# A nanobody against a Pedobacter frigoris RNA-binding protein

The target was an RNA-binding protein from Pedobacter frigoris, possibly a single domain of it.

Target sequence: MVKLHVVGFPSHFGEIELLELFSLYVIVDDLYFVTDRNTGLKLGYAFVGLKDEIAADRAIANINGSMIGRNKLKVSLAITRSSK

Starting nanobody, numbered sequentially: QVQLVESGGGLVQAGGSLRLSCAASGSKYVPDVMGWYRQAPGKERELVAAILASGRNIYYADSVKGRFTISRDNAKNTVYLQMNSLKPEDTAVYYCAAYQKADFIVYWGQGTQVTVSS

Predicted structure:
């Protein structure tokens, strides 16, 4: 599993909206929104788990830098250590 | 306005099965994504499963993989969740959700209670 770091999506976006976006290009294996440990509030970034680096490259090539209204998405490889 | 109507919830013993259904009405278009969330008392709502209109891309939460199966019937704008090998930790209110990309709106059902007794 290769994880992508995703920021820049509209603040109201949840799992279904990101699934729709990524699923145009790749199969999403895992999806996680980062939240503040104390408040539980979403911090504005997410991790998307994909099968392999081929899927990751396709997702980045098609999604990174794209616009949702005024919001510009940034999609990049996450830290490659053992974190899920 | 899109309306989602869930059915199929109830009380079941651990190891049992239930099948949830959710029909979307009031939409001219097939929703881009349909799915199921659940919320147990004292916990945050979590996405359980989702399926795109193509039927090709399906998502499952790790806690339900191999036990739950999502499917959809686009002619009826209906999504199904077959829940097998149910555990007490599956006890929650299950919410149907439908997403239409054109307006960036997620529509929600009122929820259906699933209770799994040990």
């Amino acid at each position: 599993m290769v994880k992508l770091h995703v920021v820049g999506f509209p603040s109201h976006f949840g799992e279904i909206e990101l699934l729709e976006l990524f699923s145009l290009y790749v199969i999403v294996d895992d999806l996680y929104f980062v939240t503040d440990r104390n408040t539980g509030l979403k911090l504005g970034y997410a991790f998307v788990g994909l099968k392999d680096e081929i899927a990751a490259d396709r997702a980045i090539a098609n999604i990174n830098g794209s616009m949702i209204g005024r919001n510009k998405l940034k999609v990049s490889l996450a830290i490659t250590r053992s974190s899920k | 306005q899109v309306q989602l109507v869930e059915s199929g919830g109830g009380l079941v013993q651990a190891g049992g099965s239930l099948r949830l259904s959710c029909a979307a009405s009031g939409s001219k278009y097939v929703p881009d994504v349909m799915g199921w969330y659940r919320q147990a008392p004292g916990k945050e709502r979590e996405l359980v499963a989702a399926i795109l209109a193509s039927g090709r891309n399906i998502y499952y939460a790790d806690s339900v993989k191999g036990r739950f199966t999502i499917s959809r019937d686009n002619a009826k704008n209906t999504v199904y969740l077959q829940m097998n090998s149910l555990k007490p930790e599956d006890t929650a209110v299950y919410y149907c959700a439908a997403y239409q990309k054109a307006d960036f709106i997620v529509y929600w059902g009122q929820g259906t209670q699933v209770t799994v007794s040990s």

Every structure and outcome here came from comparing computer predictions, and none was measured.

## CDR2, CDR3 and the target's helical face

We began with L52->S and N57->H in the binder's CDR2, and predicted binding was far weaker. Both original residues had rested against the target's S23. The candidate had no reliable pose, so we could not see what became of those contacts.

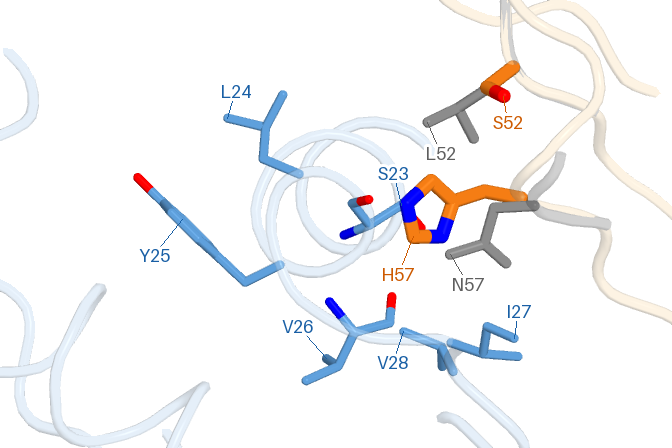
Binder changes N57->H and L52->S laid onto the earlier pose near target S23 to V28, with old side chains gray, new ones orange and target residues blue. Only one of the repeated predictions is pictured each time, with dashes for its possible hydrogen bonds; the description keeps to bonds found in a majority of the models.

The next candidate, D32->T in CDR1 with Y99->F in CDR3, was predicted to bind far worse. D32 had sat near the like-charged target E20, while Y99 lay across target I16, E17 and E20. Removing a repulsion sounds helpful, but Y99 also lost its hydroxyl, and no trustworthy pose emerged.

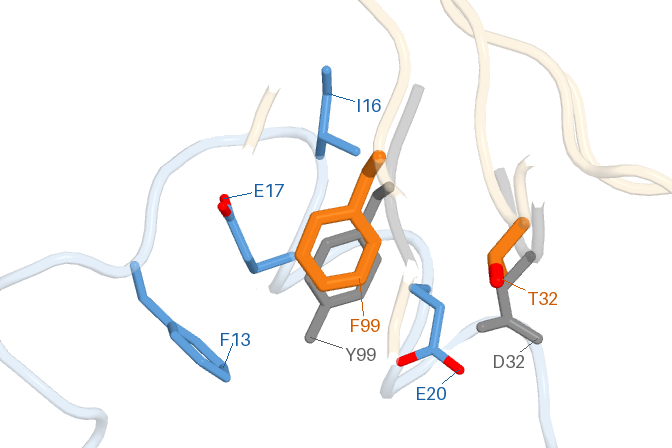
Binder Y99->F and D32->T beside target F13, I16, E17 and E20.

Pairing Y99->F with Y59->R in CDR2 also made predicted binding much weaker. Y59 had leaned on target L19 and D30. Arginine could in principle pair with that aspartate, but the model found no convincing placement.

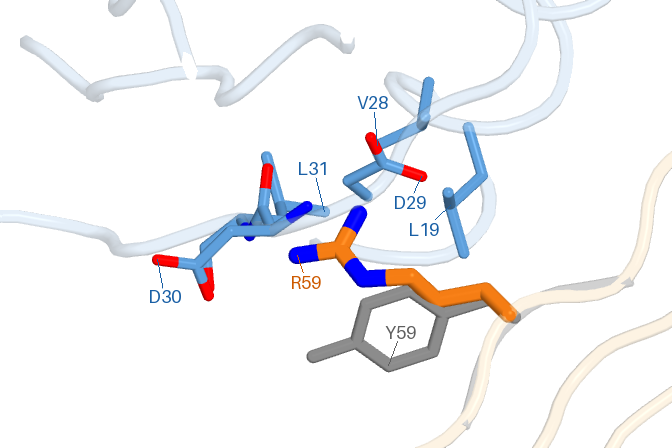
Binder Y59->R laid onto the earlier pose near target L19, D30 and L31.

With Y99->E and K101->V, both in CDR3, the nanobody was predicted to bind far worse. K101 had formed a salt bridge with target E20. The pose became uncertain, plausibly because the candidate removed a positive charge and added a negative one beside target E17 and E20.

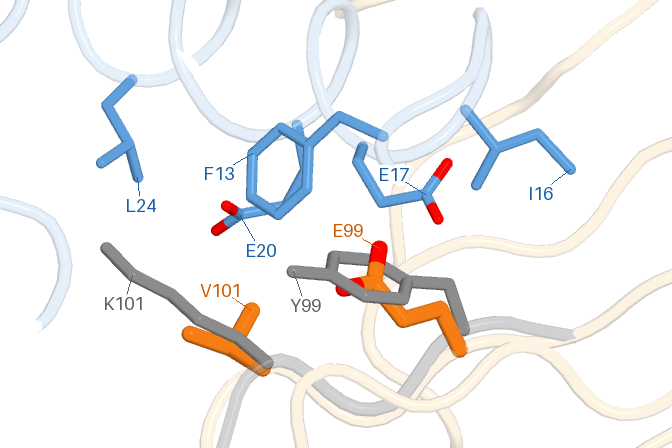
Binder Y99->E and K101->V laid onto the earlier pose near target I16, E17, E20 and L24.

Predicted binding was far weaker for Y99->I with F104->K, again without a dependable pose. F104, further along CDR3, had nestled against target F13 and I68. Losing both aromatic rings, and putting a charge by that greasy patch, may have been costly.

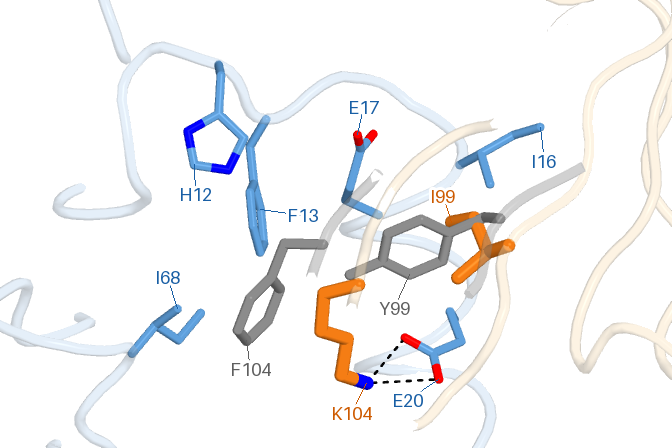
Binder Y99->I and F104->K among target F13, I16, E20 and I68.

Then came K101->R, F104->L and T106's arrival through V106->T, a CDR3 candidate predicted to bind better. R101 kept the salt bridge to target E20 and reached target L24. L104 gave up target F13 but stayed on I68, and its backbone hydrogen-bonded to target H12. Where valine had only touched target E17, the similarly shaped threonine added a hydrogen bond. The binder's Y99 also picked up target F13. No single change could claim the credit, and all three entered the incumbent, our best design so far.

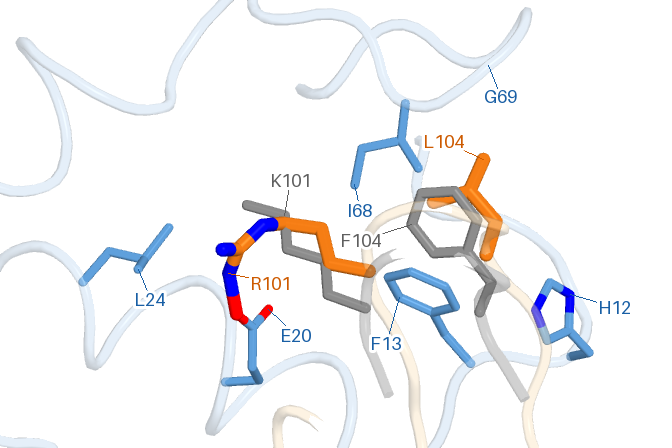
Binder F104->L and K101->R near target H12, F13, E20, L24 and I68.

Changing those positions again, with R101->M, L104->S and T106->H, gave much weaker predicted binding and no settled pose. Methionine could not make the salt bridge to target E20, and serine offered little to target I68, though either loss was only a possible cause.

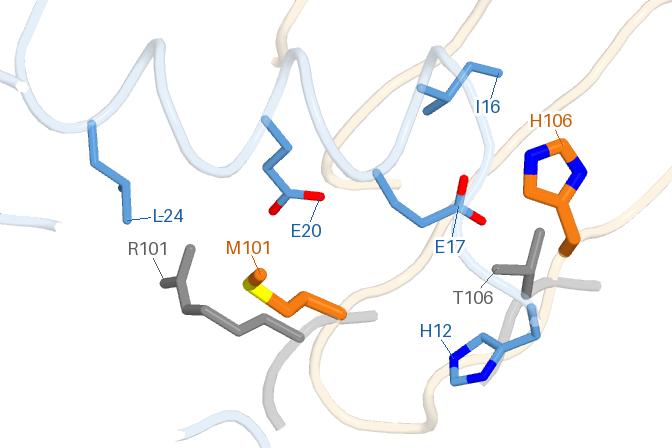
Binder T106->H and R101->M near target H12, E17, E20 and L24.

## CDR2 and its neighbours, around target L19 to L31

For N57->Q, Y59->W and L104->W, predicted binding was about the same. Q57 retained the incumbent's hydrogen bond to target S23, touched I27 and V28, and bonded to the V28 backbone. W59 stayed on target L19, and W104 extended from target I68 to G69. The larger side chains reached further without a net benefit, so the incumbent stayed.

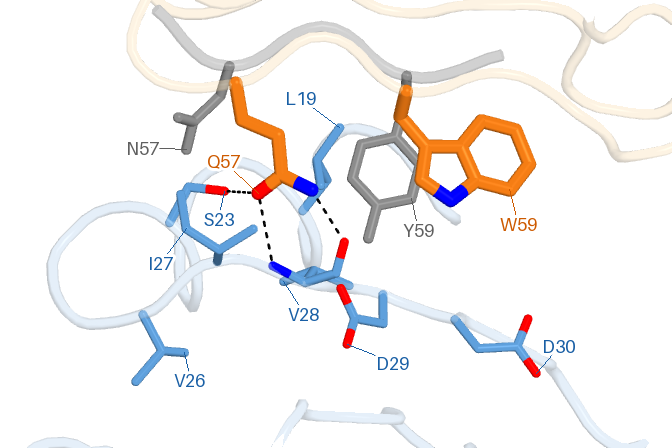
Binder N57->Q and Y59->W beside target L19, S23, I27 and V28.

The candidate carrying K28->R and V33->L in CDR1, plus L52->F, was predicted to bind far worse. K28 had made no lasting target contact, but V33 sat against target I16 and E20, and L52 against S23. Extra bulk may have crowded the target's helix, although no reliable pose was available to check.

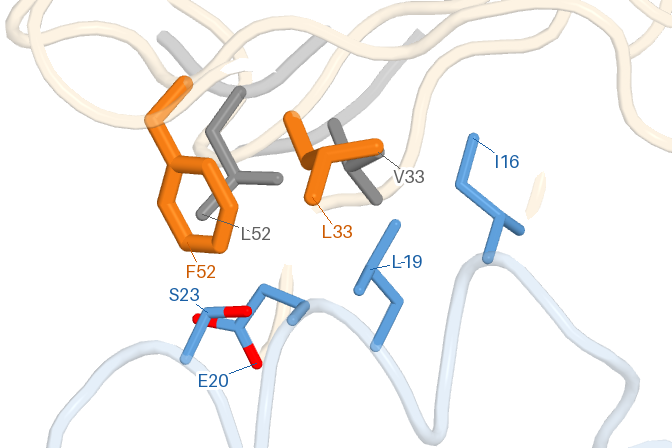
Binder L52->F and V33->L against target I16, L19, E20 and S23.

With L52->N and Y59->H, predicted binding was far stronger. N52 remained against target S23. H59 left target L19 for L31, touching it and hydrogen-bonding to its backbone, while the binder's V33 and N57 took up contact with L19. The bond from binder L104 to target H12 dropped away. A compact polar ring seemed well suited to the exposed edge of a strand, but the changes came together, and both joined the incumbent.

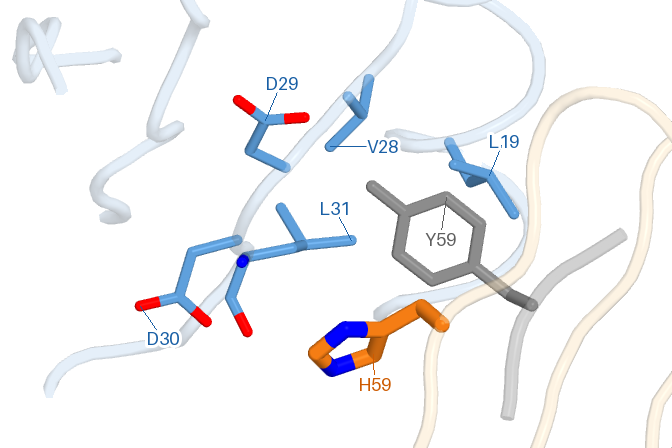
Binder Y59->H near target L19, D30 and L31.

## CDR3 beside target I16 and E17

On its own, Y99->N was predicted to bind far worse. Tyrosine had spanned target F13, I16, E17 and E20, whereas asparagine reached only I16. Here the change was isolated, and it suggested that this broad surface needed a large side chain to cover it.

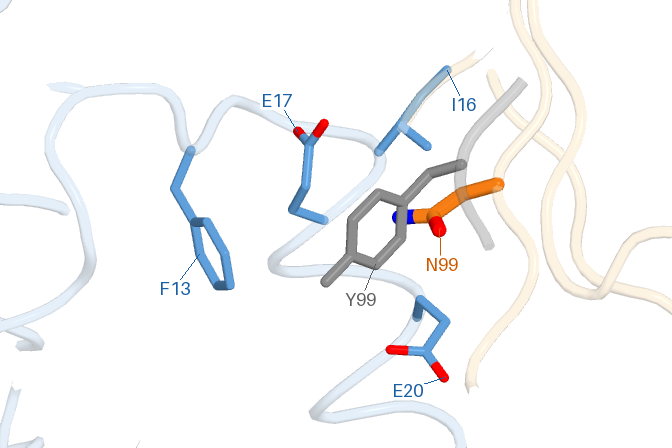
Binder Y99->N facing target F13, I16, E17 and E20.

T106->H alone made predicted binding much weaker. Histidine preserved threonine's hydrogen bond to target E17 and also pressed against I16 and E17. Those contacts did not explain the loss.

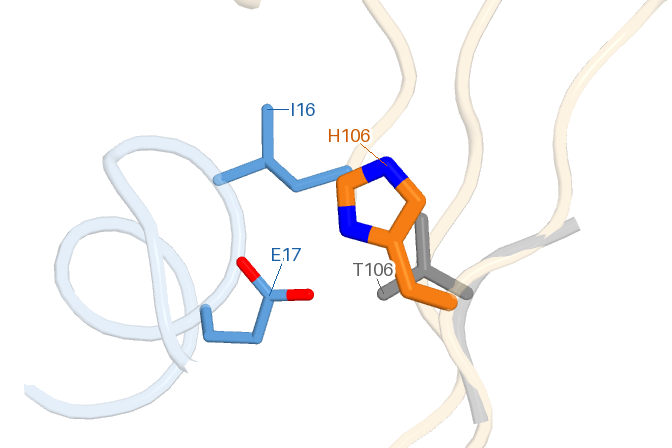
Binder T106->H beside target I16 and E17.

## CDR1 and CDR2, along the helix and strand

A50->R with R56->K, both in CDR2, was predicted to bind far worse, and its pose was unresolved. A50 had only grazed target I16 and L19, and R56 had brushed I27. A long, charged arginine may have fitted poorly beside that hydrophobic part of the helix.

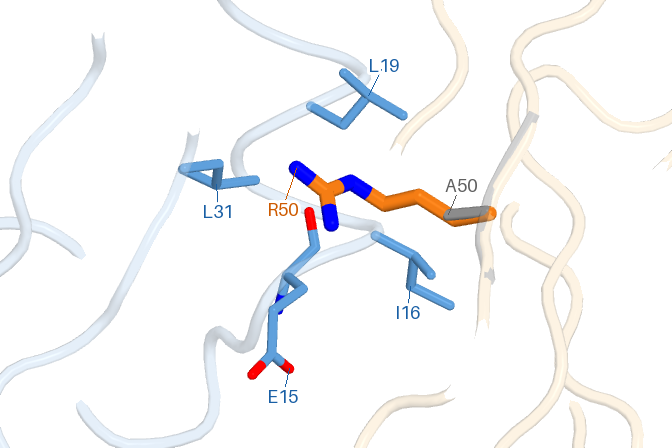
Binder A50->R laid onto the earlier pose near target E15, I16, L19 and L31.

Predicted binding was weaker with H59->K. Lysine formed a salt bridge with target D30 but lost both the packing and the backbone hydrogen bond at target L31. A flexible charge pair, probably exposed to water, was apparently a poor trade.

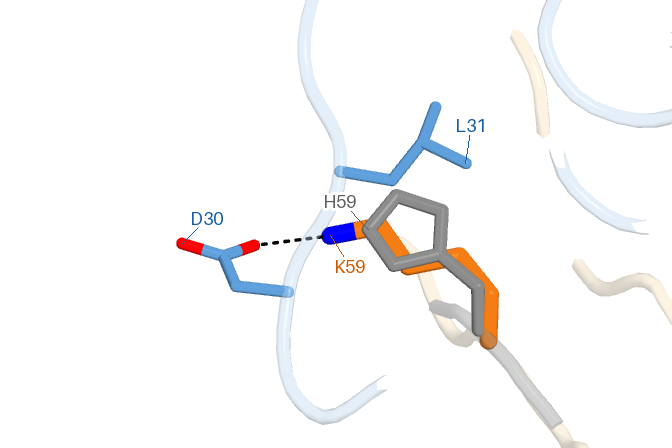
Binder H59->K beside target D30 and L31.

K28->I left predicted binding essentially unchanged. Neither side chain held a consistent contact with the target, and the incumbent kept its lysine.

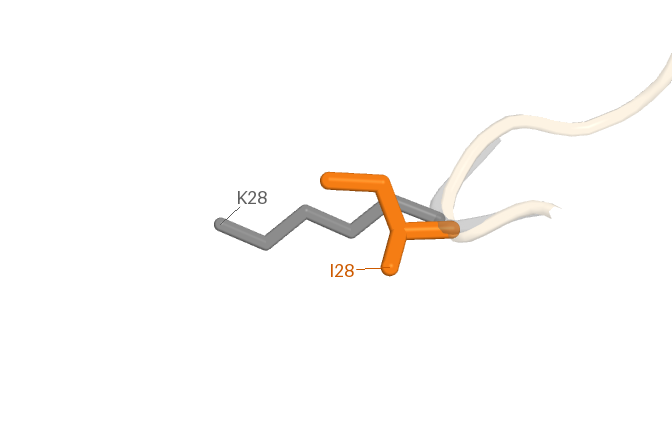
Binder K28->I, with no target residue close enough to draw.

The candidate with V33->A was predicted to bind better. Alanine let go of target L19 but stayed against I16 and E20, and the backbones of binder A33 and A53 now hydrogen-bonded to E20. Binder A50 settled onto target I16 and N52 onto L19, while Y37 lost its packing on I16 and R101 its packing on E20. The smaller side chain probably let the loops sit closer to the helix, and A33 was carried forward.

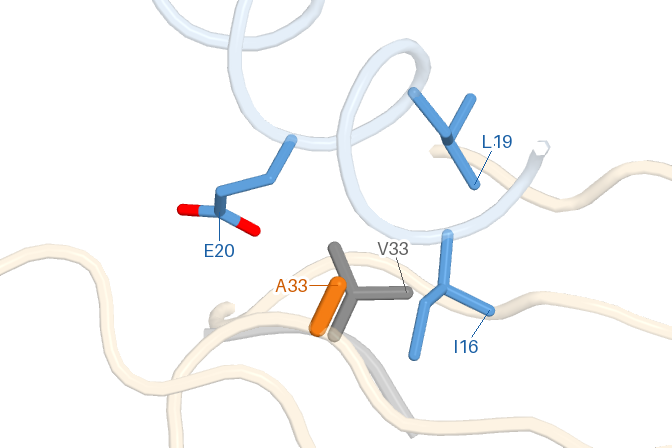
Binder V33->A against target I16, L19 and E20.

Combining N52->T with R101->S weakened predicted binding. T52 kept target L19 but lost S23. S101 scarcely reached target E20, giving up the salt bridge and the L24 contact. The backbone bonds from binder A33 and A53 to E20 vanished too, so a loosened hold on that glutamate was a likely cause.

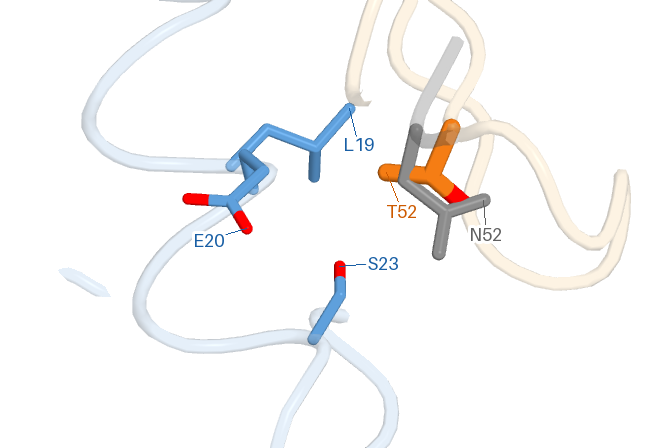
Binder N52->T near target L19, E20 and S23.

Together, D32->R, N52->T and H59->K were predicted to bind far worse, with no credible pose. D32 had touched target E20 despite their matching charges, N52 had covered L19 and S23, and H59 had held L31. Any attraction from the new arginine failed to carry a candidate that included H59->K, already unfavorable alone.

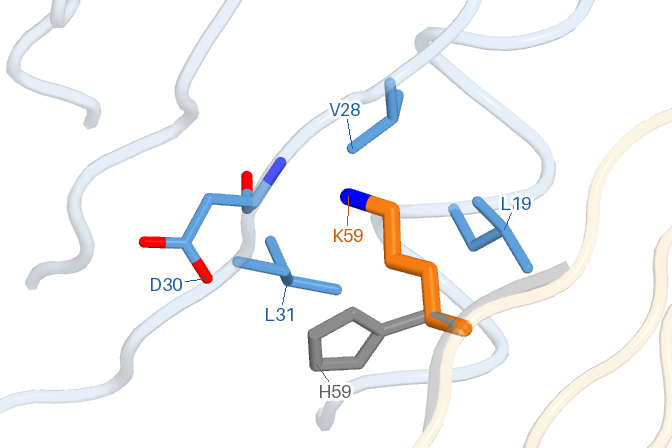
Binder H59->K laid onto the earlier pose near target L19, V28, D30 and L31.

## The whole interface

The best design carried V33->A, L52->N, Y59->H, K101->R, F104->L and V106->T. It had a confidently modelled interface and was predicted to bind far better than the starting nanobody.

Final sequence: QVQLVESGGGLVQAGGSLRLSCAASGSKYVPDAMGWYRQAPGKERELVAAINASGRNIHYADSVKGRFTISRDNAKNTVYLQMNSLKPEDTAVYYCAAYQRADLITYWGQGTQVTVSS

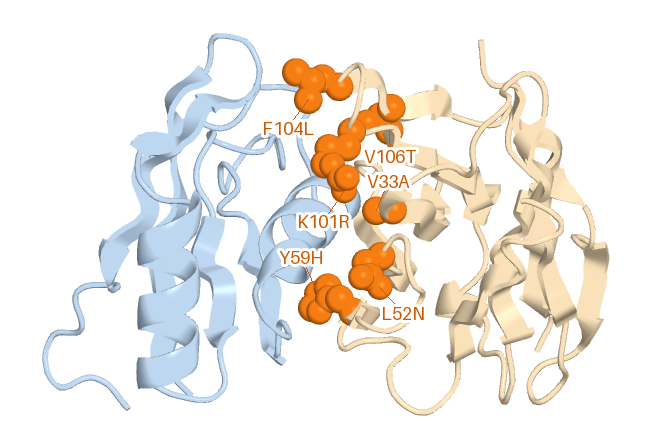
The final complex, with the target pale blue, the binder pale orange and side chains that differ from the start as orange spheres.

The predictions favored a close fit around the target's helix from E15 to L24, especially at E20. That meant a small side chain at binder position 33, room for the backbone at 33 and 53 to bond to E20, and a positive charge at 101. They favored tyrosine at 99, spread over target F13, I16, E17 and E20, a hydrophobic residue at 104 against I68, and a small hydrogen-bonding threonine at 106 for E17.

In CDR2, the preferred design used compact polar residues: N52 against target L19 and S23, N57 bonding to S23 and the V26 and V28 backbone, and H59 bonding to the L31 backbone. Framework Y37, never varied, held target E15.

The clearest things to avoid, each tested alone, were asparagine at binder position 99, histidine at 106 and lysine at 59. Added bulk at 33, 50 or 52 and loss of the charge at 101 also fared badly, though only in combinations. Extra contacts or a new salt bridge did not by themselves ensure stronger predicted binding.